Side-chain recognition between a minibinder and Cas2

The target is the bacterial CRISPR-associated endoribonuclease Cas2: MTSEQKWNLVSYDVREPKRLRRVAKLLEGYGERVQYSLFRVRATAERLEKLRWELSELMAAEDDLLVIPLCDRCAAKVDDHSRGDRSDWSEPPASFEIL

The starting design is a helical minibinder of 93 residues: SPIEVVRDILMGGVKDDPTLARYIEQLMPILEEMDEMLKRNPGMSNEEALRILEQKTKEFADRNRVSPVDTRAIRMYMLRGLLLLMYMLGRPQ

Predicted complex (target, then binder):
């Protein structure tokens, strides 16, 4: 059985500067920054749960984490409206090139 | 439109929580107002826009006597909705 990857928005509000830097660094290993404290992460459900667990080890009770899973349709709509953004939210066609 | 995409994403994020879904739906006009404000005021900083949204969201929560837990949740969704909107409008970080 093949695990399906999906786009997720991962957002955080971290109160302490050292924790903030560690959270951001962890997320850079999983995805890409979209805006201030907002990342996009392409992951299977398993990988996303691993990320959640790793974040919980770094974050304090006063910090906030929000993860919004996106269906492919929603991710494509973001891609269509992004200014200057070329297919950052979509996967390239797997075998489109004809040689 | 960017604001319609943001609406779909936020409503999808709260689909399993009827109470939050009701609040977010009632808060969407505030995000629509922010969309218009950003378009009318291209020089407005992202920080100022986020502050204005946070205040409007707090006013809604106070007016509607939203629980502390739900207030924290709606703040998180609304601020992130605006962040996504600003990204889609091509604003710098």
């Amino acid at each position: 059985m093949t695990s399906e990857q999906k786009w997720n928005l991962v957002s955080y509000d971290v109160r302490e500067p050292k924790r903030l830097r560690r959270v951001a660094k962890l997320l850079e290993g999983y995805g890409e920054r979209v805006q201030y404290s907002l990342f996009r992460v392409r992951a299977t459900a398993e990988r996303l749960e691993k990320l959640r667990w790793e974040l919980s080890e770094l974050m304090a009770a006063e910090d906030d984490l929000l993860v919004i899973p996106l269906c492919d349709r929603c991710a494509a709509k973001v891609d269509d409206h992004s200014r200057g953004d070329r297919s950052d939210w979509s996967e390239p066609p797997a075998s489109f090139e004809i040689l | 439109s960017p604001i319609e995409v943001v609406r779909d994403i936020l409503m999808g994020g709260v689909k399993d929580d009827p109470t939050l879904a009701r609040y977010i739906e009632q808060l969407m006009p505030i995000l629509e107002e922010m969309d218009e404000m950003l378009k009318r005021n291209p020089g407005m900083s992202n920080e100022e826009a986020l502050r204005i949204l946070e205040q409007k969201t707090k006013e809604f929560a106070d007016r509607n006597r939203v629980s502390p837990v739900d207030t924290r949740a709606i703040r998180m969704y609304m601020l992130r909705g605006l962040l996504l909107l600003m990204y889609m409008l091509g604003r710098p970080q």

The site on Cas2 spans a set of strands, their adjoining loops and a helix. The strands present hydrophobic Leu66 and Ile68 alongside polar Ser11, Gln35 and Asp64, while the helix presents Cys74, Lys77, Val78 and His81. The binder lays its fourth helix across the strands and brings its first against the target helix. All structures and effects on binding described here are computed, and none has been measured. Each trial mutates the template, meaning the best design so far, and is judged against it.

The first trial, Tyr77Ile in the binder's fourth helix, gives a predicted loss. The tyrosine rests on target Leu66 and Ile68, whereas the mutant cannot be placed reliably on Cas2. Isoleucine is hydrophobic too, but its shorter, branched side chain may cover this patch less well than an aromatic ring.

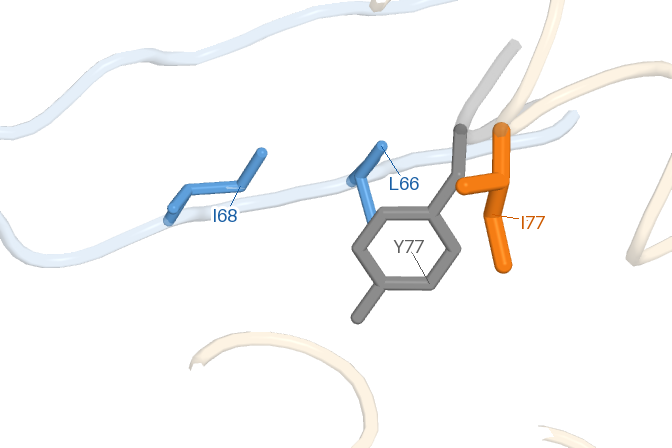
Tyr77Ile beside target Leu66 and Ile68, with the old side chain in gray, the new one in orange and target residues in blue. Dashes in these pictures mark polar contacts in a single prediction; the description keeps to bonds found in a majority of the models.

Ile9His, in the first helix, brings a large predicted loss. Binder Ile9 sits against target Leu70 and Cys74, and with histidine no dependable binding mode emerges. A polar ring is probably a poor match for these nonpolar neighbors.

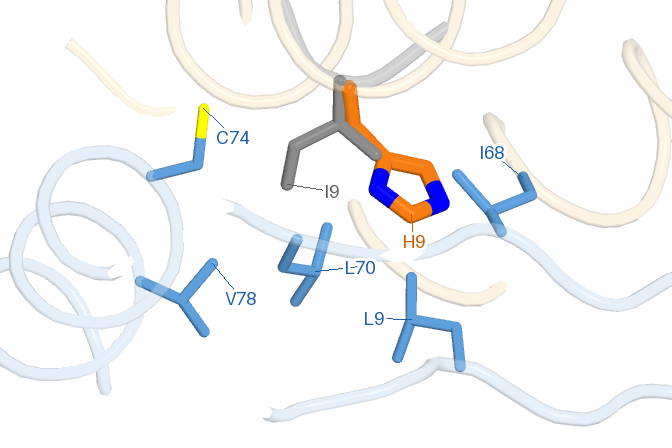
Ile9His, laid onto the template's pose, near target Leu9, Ile68, Leu70, Cys74 and Val78.

Asp8Ala and Met88Phe together produce a large predicted loss. In the template, Asp8 of the first helix forms a salt bridge with target Lys77, and Met88 of the fourth lies against target Val78 and His81. The mutant's placement is uncertain. Removing the charge, forcing in a rigid ring, or both could be responsible.

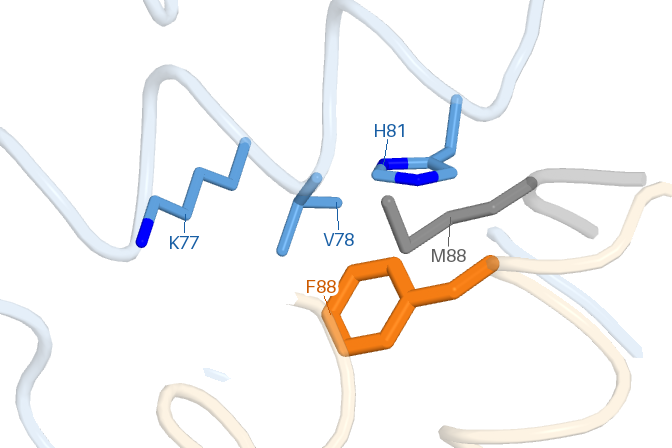
Met88Phe with target Lys77, Val78 and His81.

Gln93Met, at the binder's C terminus, leaves predicted binding about the same. Glutamine contacts target Gln35; methionine also reaches Arg33 and Tyr36, and the backbone of binder Arg91 gains a hydrogen bond to Gln35. The wider contact brings no evident advantage, so the template keeps Gln93.

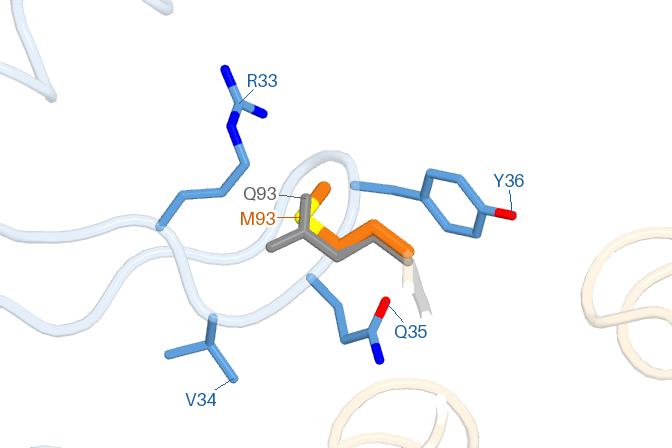
Gln93Met with target Arg33, Val34, Gln35 and Tyr36.

With Glu33Gln, in the binder's second helix, the prediction is essentially unchanged. Neither side chain makes lasting contact with Cas2, so the charge removed had no apparent partner there.

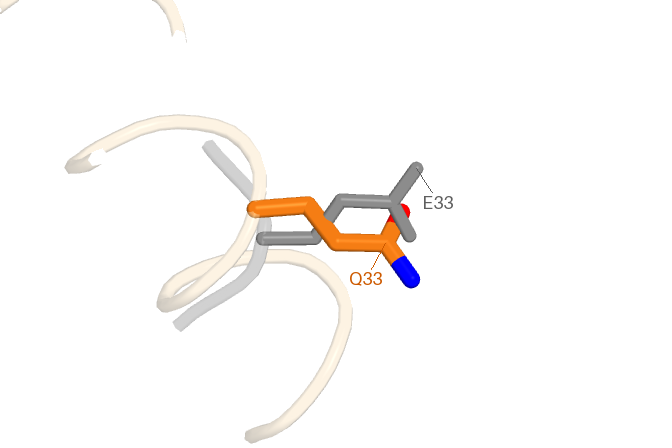
Glu33Gln, with no target residue near enough to be drawn.

The next trial, Gln93Asn, also makes no appreciable predicted difference. The shorter amide only grazes target Val34, Gln35 and Tyr36, and binder Arg72 loses its hydrogen bond to the backbone of target Asp63. As neither more nor less contact at position 93 shifts the outcome, this terminal side chain seems to contribute little.

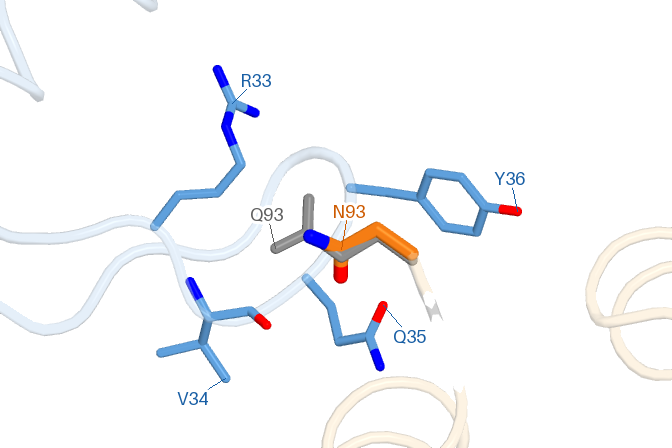
Gln93Asn with target Arg33, Val34, Gln35 and Tyr36.

Arg75His, in the fourth helix, is predicted to be neutral. The arginine forms a salt bridge with target Asp13 but also lies near the positive charge of target Arg15. Histidine has no persistent contact, and binder Arg72 again lets go of the target's Asp63 backbone. An attraction and a repulsion disappear together and may roughly cancel.

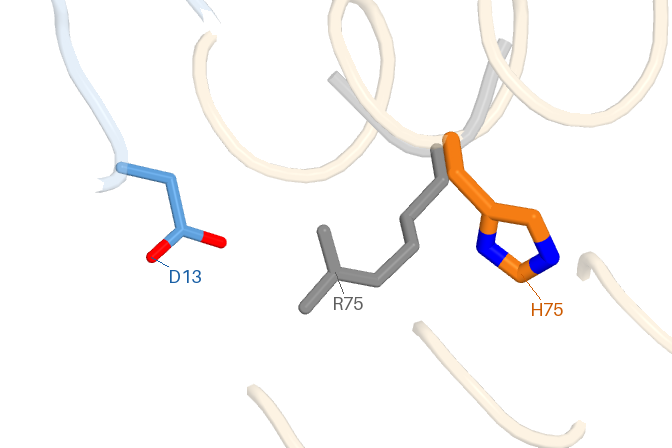
Arg75His with target Asp13.

Leu83Gln, further along the fourth helix, yields a large predicted gain and becomes the template. Leucine merely brushes target Gln35, Tyr36 and Ser37, whereas glutamine forms a hydrogen bond to the Tyr36 backbone. Elsewhere, binder Met76 gains contact with target Tyr12, while binder Arg80 gives up its hydrogen bond to target Ser11 and its contact with Leu66. The likely benefit is that an amide can satisfy a polar backbone group, which leucine cannot do.

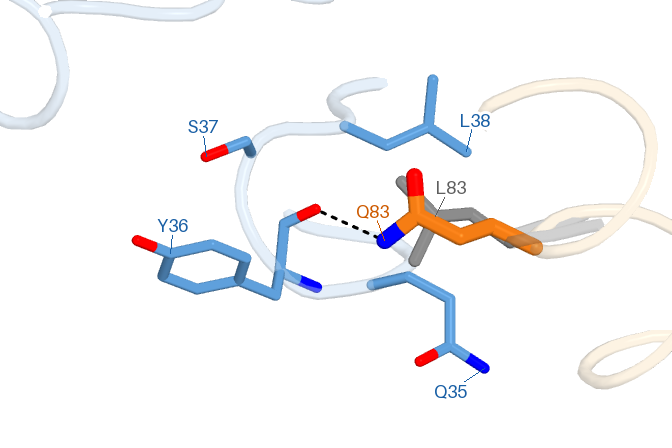
Leu83Gln with target Gln35, Tyr36, Ser37 and Leu38.

Changing the same binder position again, Gln83Arg, causes a large predicted loss. Arginine leans on target Gln35 without making the bond to the Tyr36 backbone. Binder Met76 leaves target Tyr12, and binder Arg80 returns to target Leu66. Polarity alone appears insufficient: the length and neutral amide of glutamine probably suit this spot, and Gln83 stays.

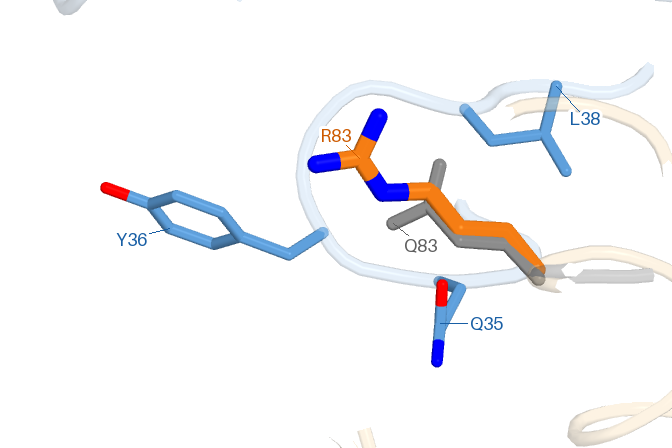
Gln83Arg with target Gln35, Tyr36 and Leu38.

The pair Arg75Gly and Gln93Asp leaves the prediction level and is not carried forward. Glycine removes both the salt bridge to target Asp13 and the like charge near Arg15, while aspartate only skims target Gln35 and Tyr36. This agrees with the tolerance already seen at each position alone.

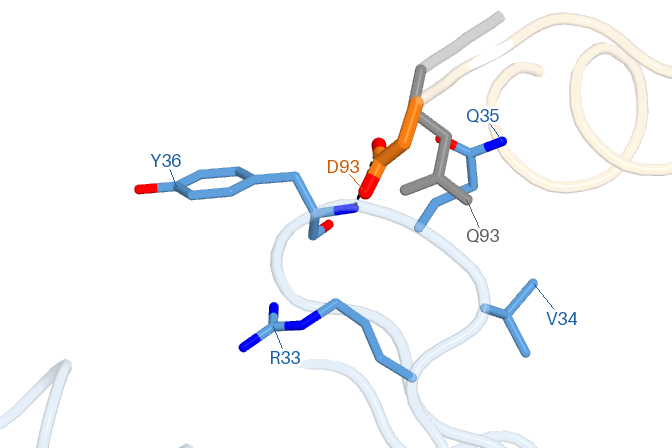
Gln93Asp with target Arg33, Val34, Gln35 and Tyr36.

Combining Ile9Asn with Met76Ser results in a large predicted loss. In the template, Ile9 meets target Leu70 and Cys74, and Met76 reaches from the fourth helix to target Tyr12, Asp64 and Leu66. The mutant has no well-defined position on Cas2. Both mutations replace hydrophobic bulk with a smaller polar group, which plausibly undermines packing, though their shares cannot be separated.

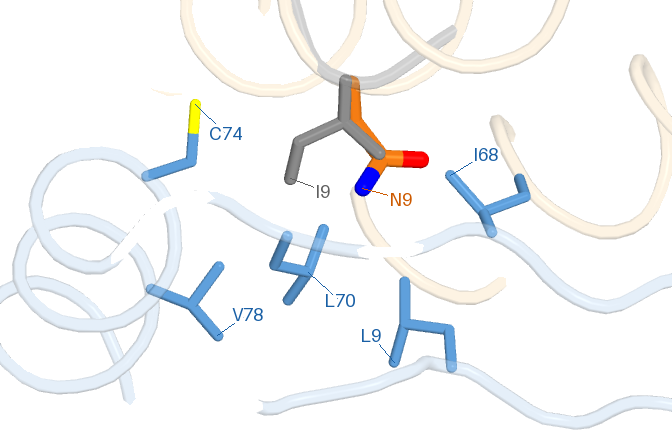
Ile9Asn, laid onto the template's pose, near target Leu9, Ile68, Leu70, Cys74 and Val78.

Pro2Ser and Val14Ala, both in the first helix, give a predicted gain, and both enter the template. Serine touches target His81 more lightly than proline does, and position 14 has no regular partner before or after. Nearby, the backbone of binder Ser1 gains a hydrogen bond to His81, and binder Val5 settles against target Val78 and His81. Binder Ile9 loses contact with target Cys74, as does binder Tyr87 with target Gln35 and Ser82. Replacing the rigid proline may let the N terminus adjust, but neither mutation is tested alone.

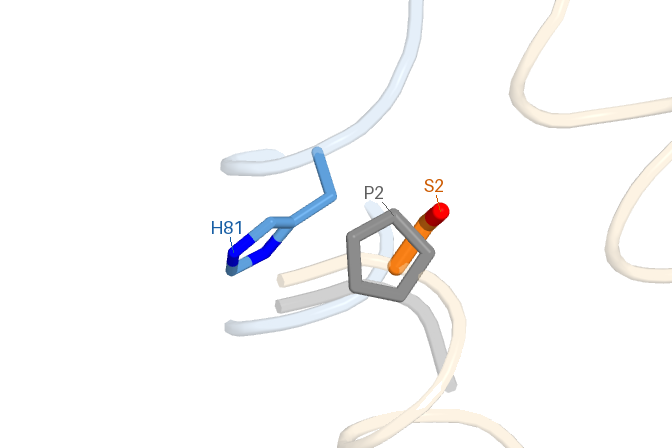
Pro2Ser with target His81.

For Met88Leu the outcome is a predicted loss. Leucine preserves methionine's contacts with target Val78 and His81 and the main-chain hydrogen bond with target Arg83, and it adds Ser82. Binder Asp8 gains a salt bridge to target Lys77, but binder Tyr87 comes away from Val78. The branched side chain may disturb neighboring packing, although the contacts give no clear explanation.

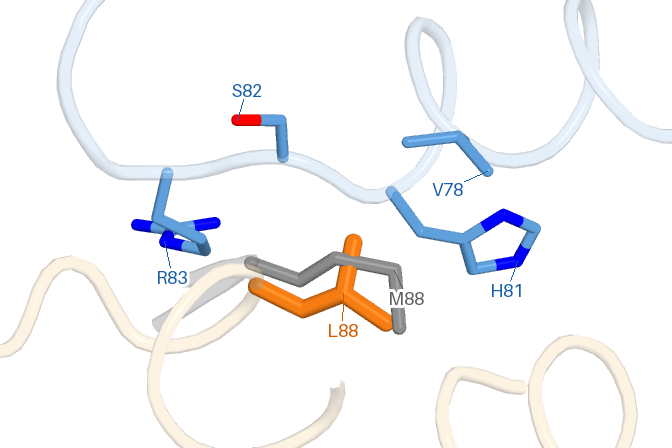
Met88Leu with target Val78, His81, Ser82 and Arg83.

Asp35Leu, in the binder's second helix, has no notable predicted effect. Neither residue engages Cas2 consistently, which probably explains why so great a change in chemistry is tolerated. The template stands.

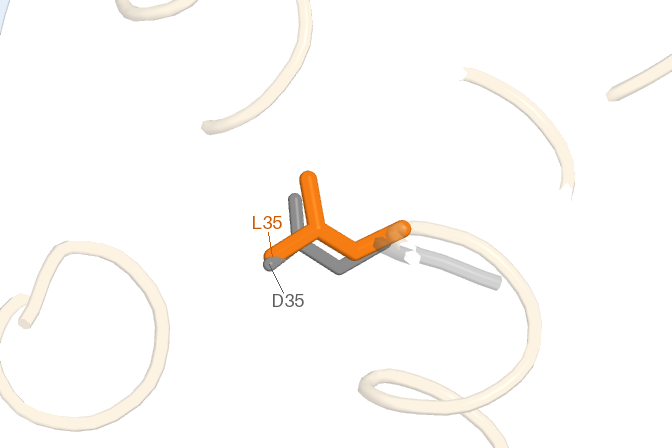
Asp35Leu, with no target residue close enough to show.

Met88Gln leads to a large predicted loss. Glutamine still touches target Val78 but loses His81 and the main-chain bond with target Arg83. Binder Ser1 and Val5 also lose their contacts with His81, and the salt bridge from binder Arg75 to target Asp13 breaks. Glutamine resembles methionine in shape and leucine resembles it in hydrophobicity, so the two results suggest that this position needs both properties.

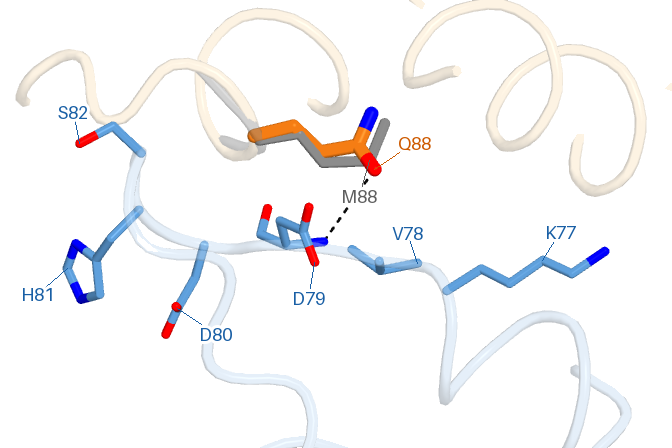
Met88Gln with target Lys77, Val78, Asp79, Asp80, His81 and Ser82.

A trial of Ser2Lys with Leu84Ala ends in a predicted loss. Lysine lies against target His81 and forms a hydrogen bond to its backbone, binder Asp8 pairs with target Lys77, and binder Ile9 reaches target Ile68. In the fourth helix, Leu84 lightly touches target Leu9 and Leu38, of which alanine keeps only Leu38. The added contacts do not account for a loss; the missing leucine bulk might, but its effect is not isolated.

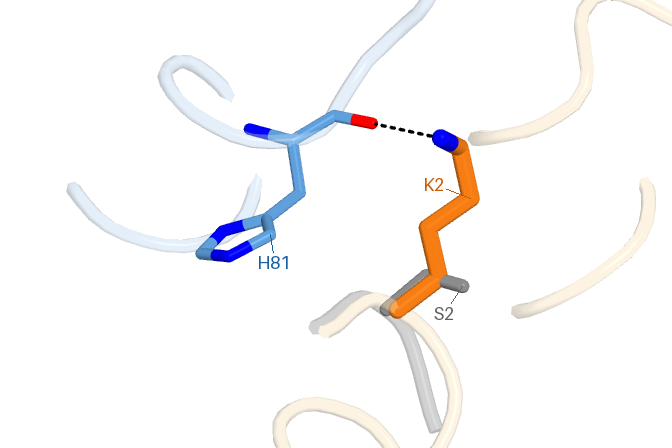
Ser2Lys with target His81.

Arg80Glu, a charge reversal in the fourth helix, produces a predicted gain and is carried forward. Arginine contacts target Ser11 and Leu38 and bonds to the Tyr12 backbone. Glutamate forms a hydrogen bond to Ser11 and fits among target Leu9, Leu38, Leu66 and Ile68, suggesting that a shorter side chain seats better on the strands. Binder Arg72 moves clear of target Arg15 and trades a backbone bond at Glu62 for bonds at Ala61 and Asp63. Binder Met76 adds target Leu65, while binder Gln83 releases the target's Tyr36 backbone.

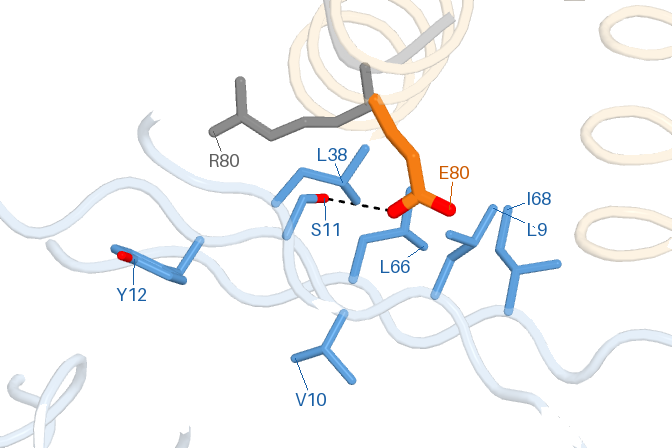
Arg80Glu with target Leu9, Val10, Ser11, Tyr12, Leu38, Leu66 and Ile68.

Ile9Val with Met76Gln leaves predicted binding much as it is, and the template is retained. Valine keeps target Leu70 and exchanges Cys74 for Ile68. Glutamine keeps target Asp64 and Leu66, drops Tyr12 and Leu65, and forms a hydrogen bond to Ser11; binder Gln83 loses one to target Ser37. Unlike the earlier asparagine and serine, this pair preserves hydrophobicity at position 9 and length at position 76, which may be why it is tolerated.

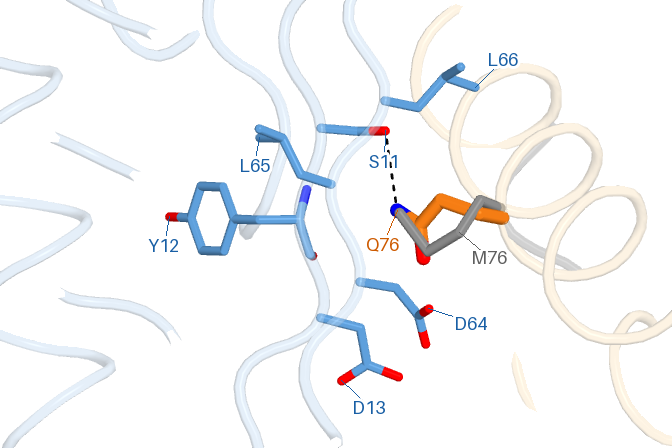
Met76Gln with target Ser11, Tyr12, Asp13, Asp64, Leu65 and Leu66.

Glu80Gln and Leu89Phe together bring neither a predicted gain nor a loss, and are not adopted. Glutamine reproduces the glutamate's contacts and adds a hydrogen bond to the backbone of target Leu66. Binder residue 89, in the fourth helix, goes from grazing target Arg83 to bonding with it through the binder backbone, and binder Tyr87 loses target Val78. Unless the mutations offset each other, size and hydrogen bonding matter more at position 80 than negative charge.

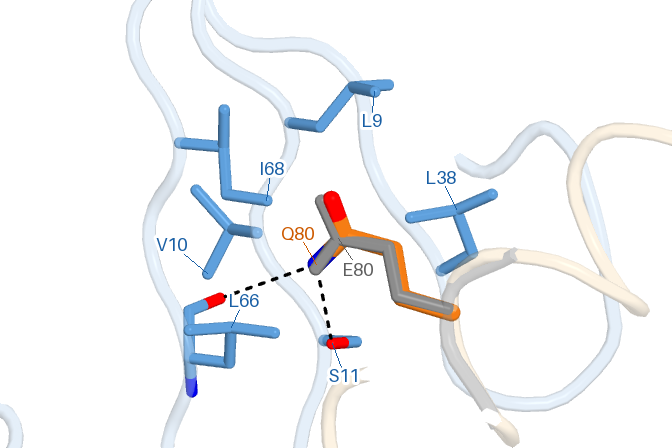
Glu80Gln with target Leu9, Val10, Ser11, Leu38, Leu66 and Ile68.

The best design overall carries Pro2Ser, Val14Ala, Arg80Glu and Leu83Gln. It shows a large predicted gain over the start, and its interface is modelled with confidence.

Its sequence is: SSIEVVRDILMGGAKDDPTLARYIEQLMPILEEMDEMLKRNPGMSNEEALRILEQKTKEFADRNRVSPVDTRAIRMYMLEGLQLLMYMLGRPQ

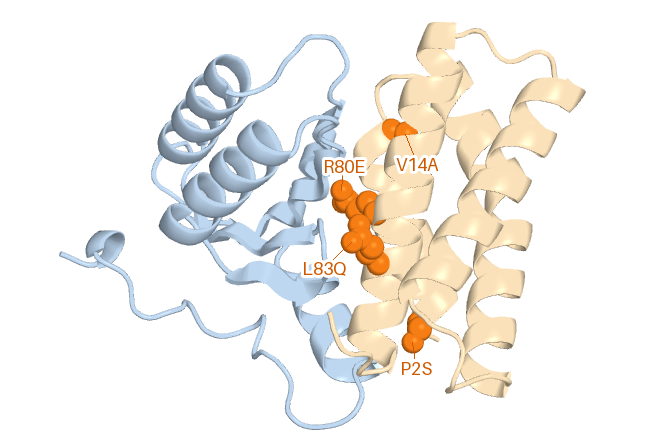
The whole final complex, with the target in pale blue, the binder in pale orange and the side chains that differ from the start as orange spheres.

Against Cas2, the predictions favor a helix that combines hydrophobic packing with polar side chains of moderate length. The clearest preferences are glutamine at binder position 83, which in the final complex bonds to the backbone and side chain of target Ser37, and glutamate or probably glutamine at position 80, which bonds to target Ser11 amid nonpolar residues. Arginine is disfavored at both.

Around these, the predictions favor an aliphatic residue at binder position 9 against target Leu70, tyrosine at 77 on target Leu66 and Ile68, and methionine at 88 against target Val78 and His81. Paired mutations point more tentatively to a long side chain at 76, leucine at 84, and serine at 2 together with alanine at 14. The choices to avoid are polar residues at 9, isoleucine at 77, and leucine, glutamine or possibly phenylalanine at 88. Binder positions 33, 35, 75 and 93 tolerate the substitutions tried, and extra contact at the C-terminal residue does not improve predicted binding.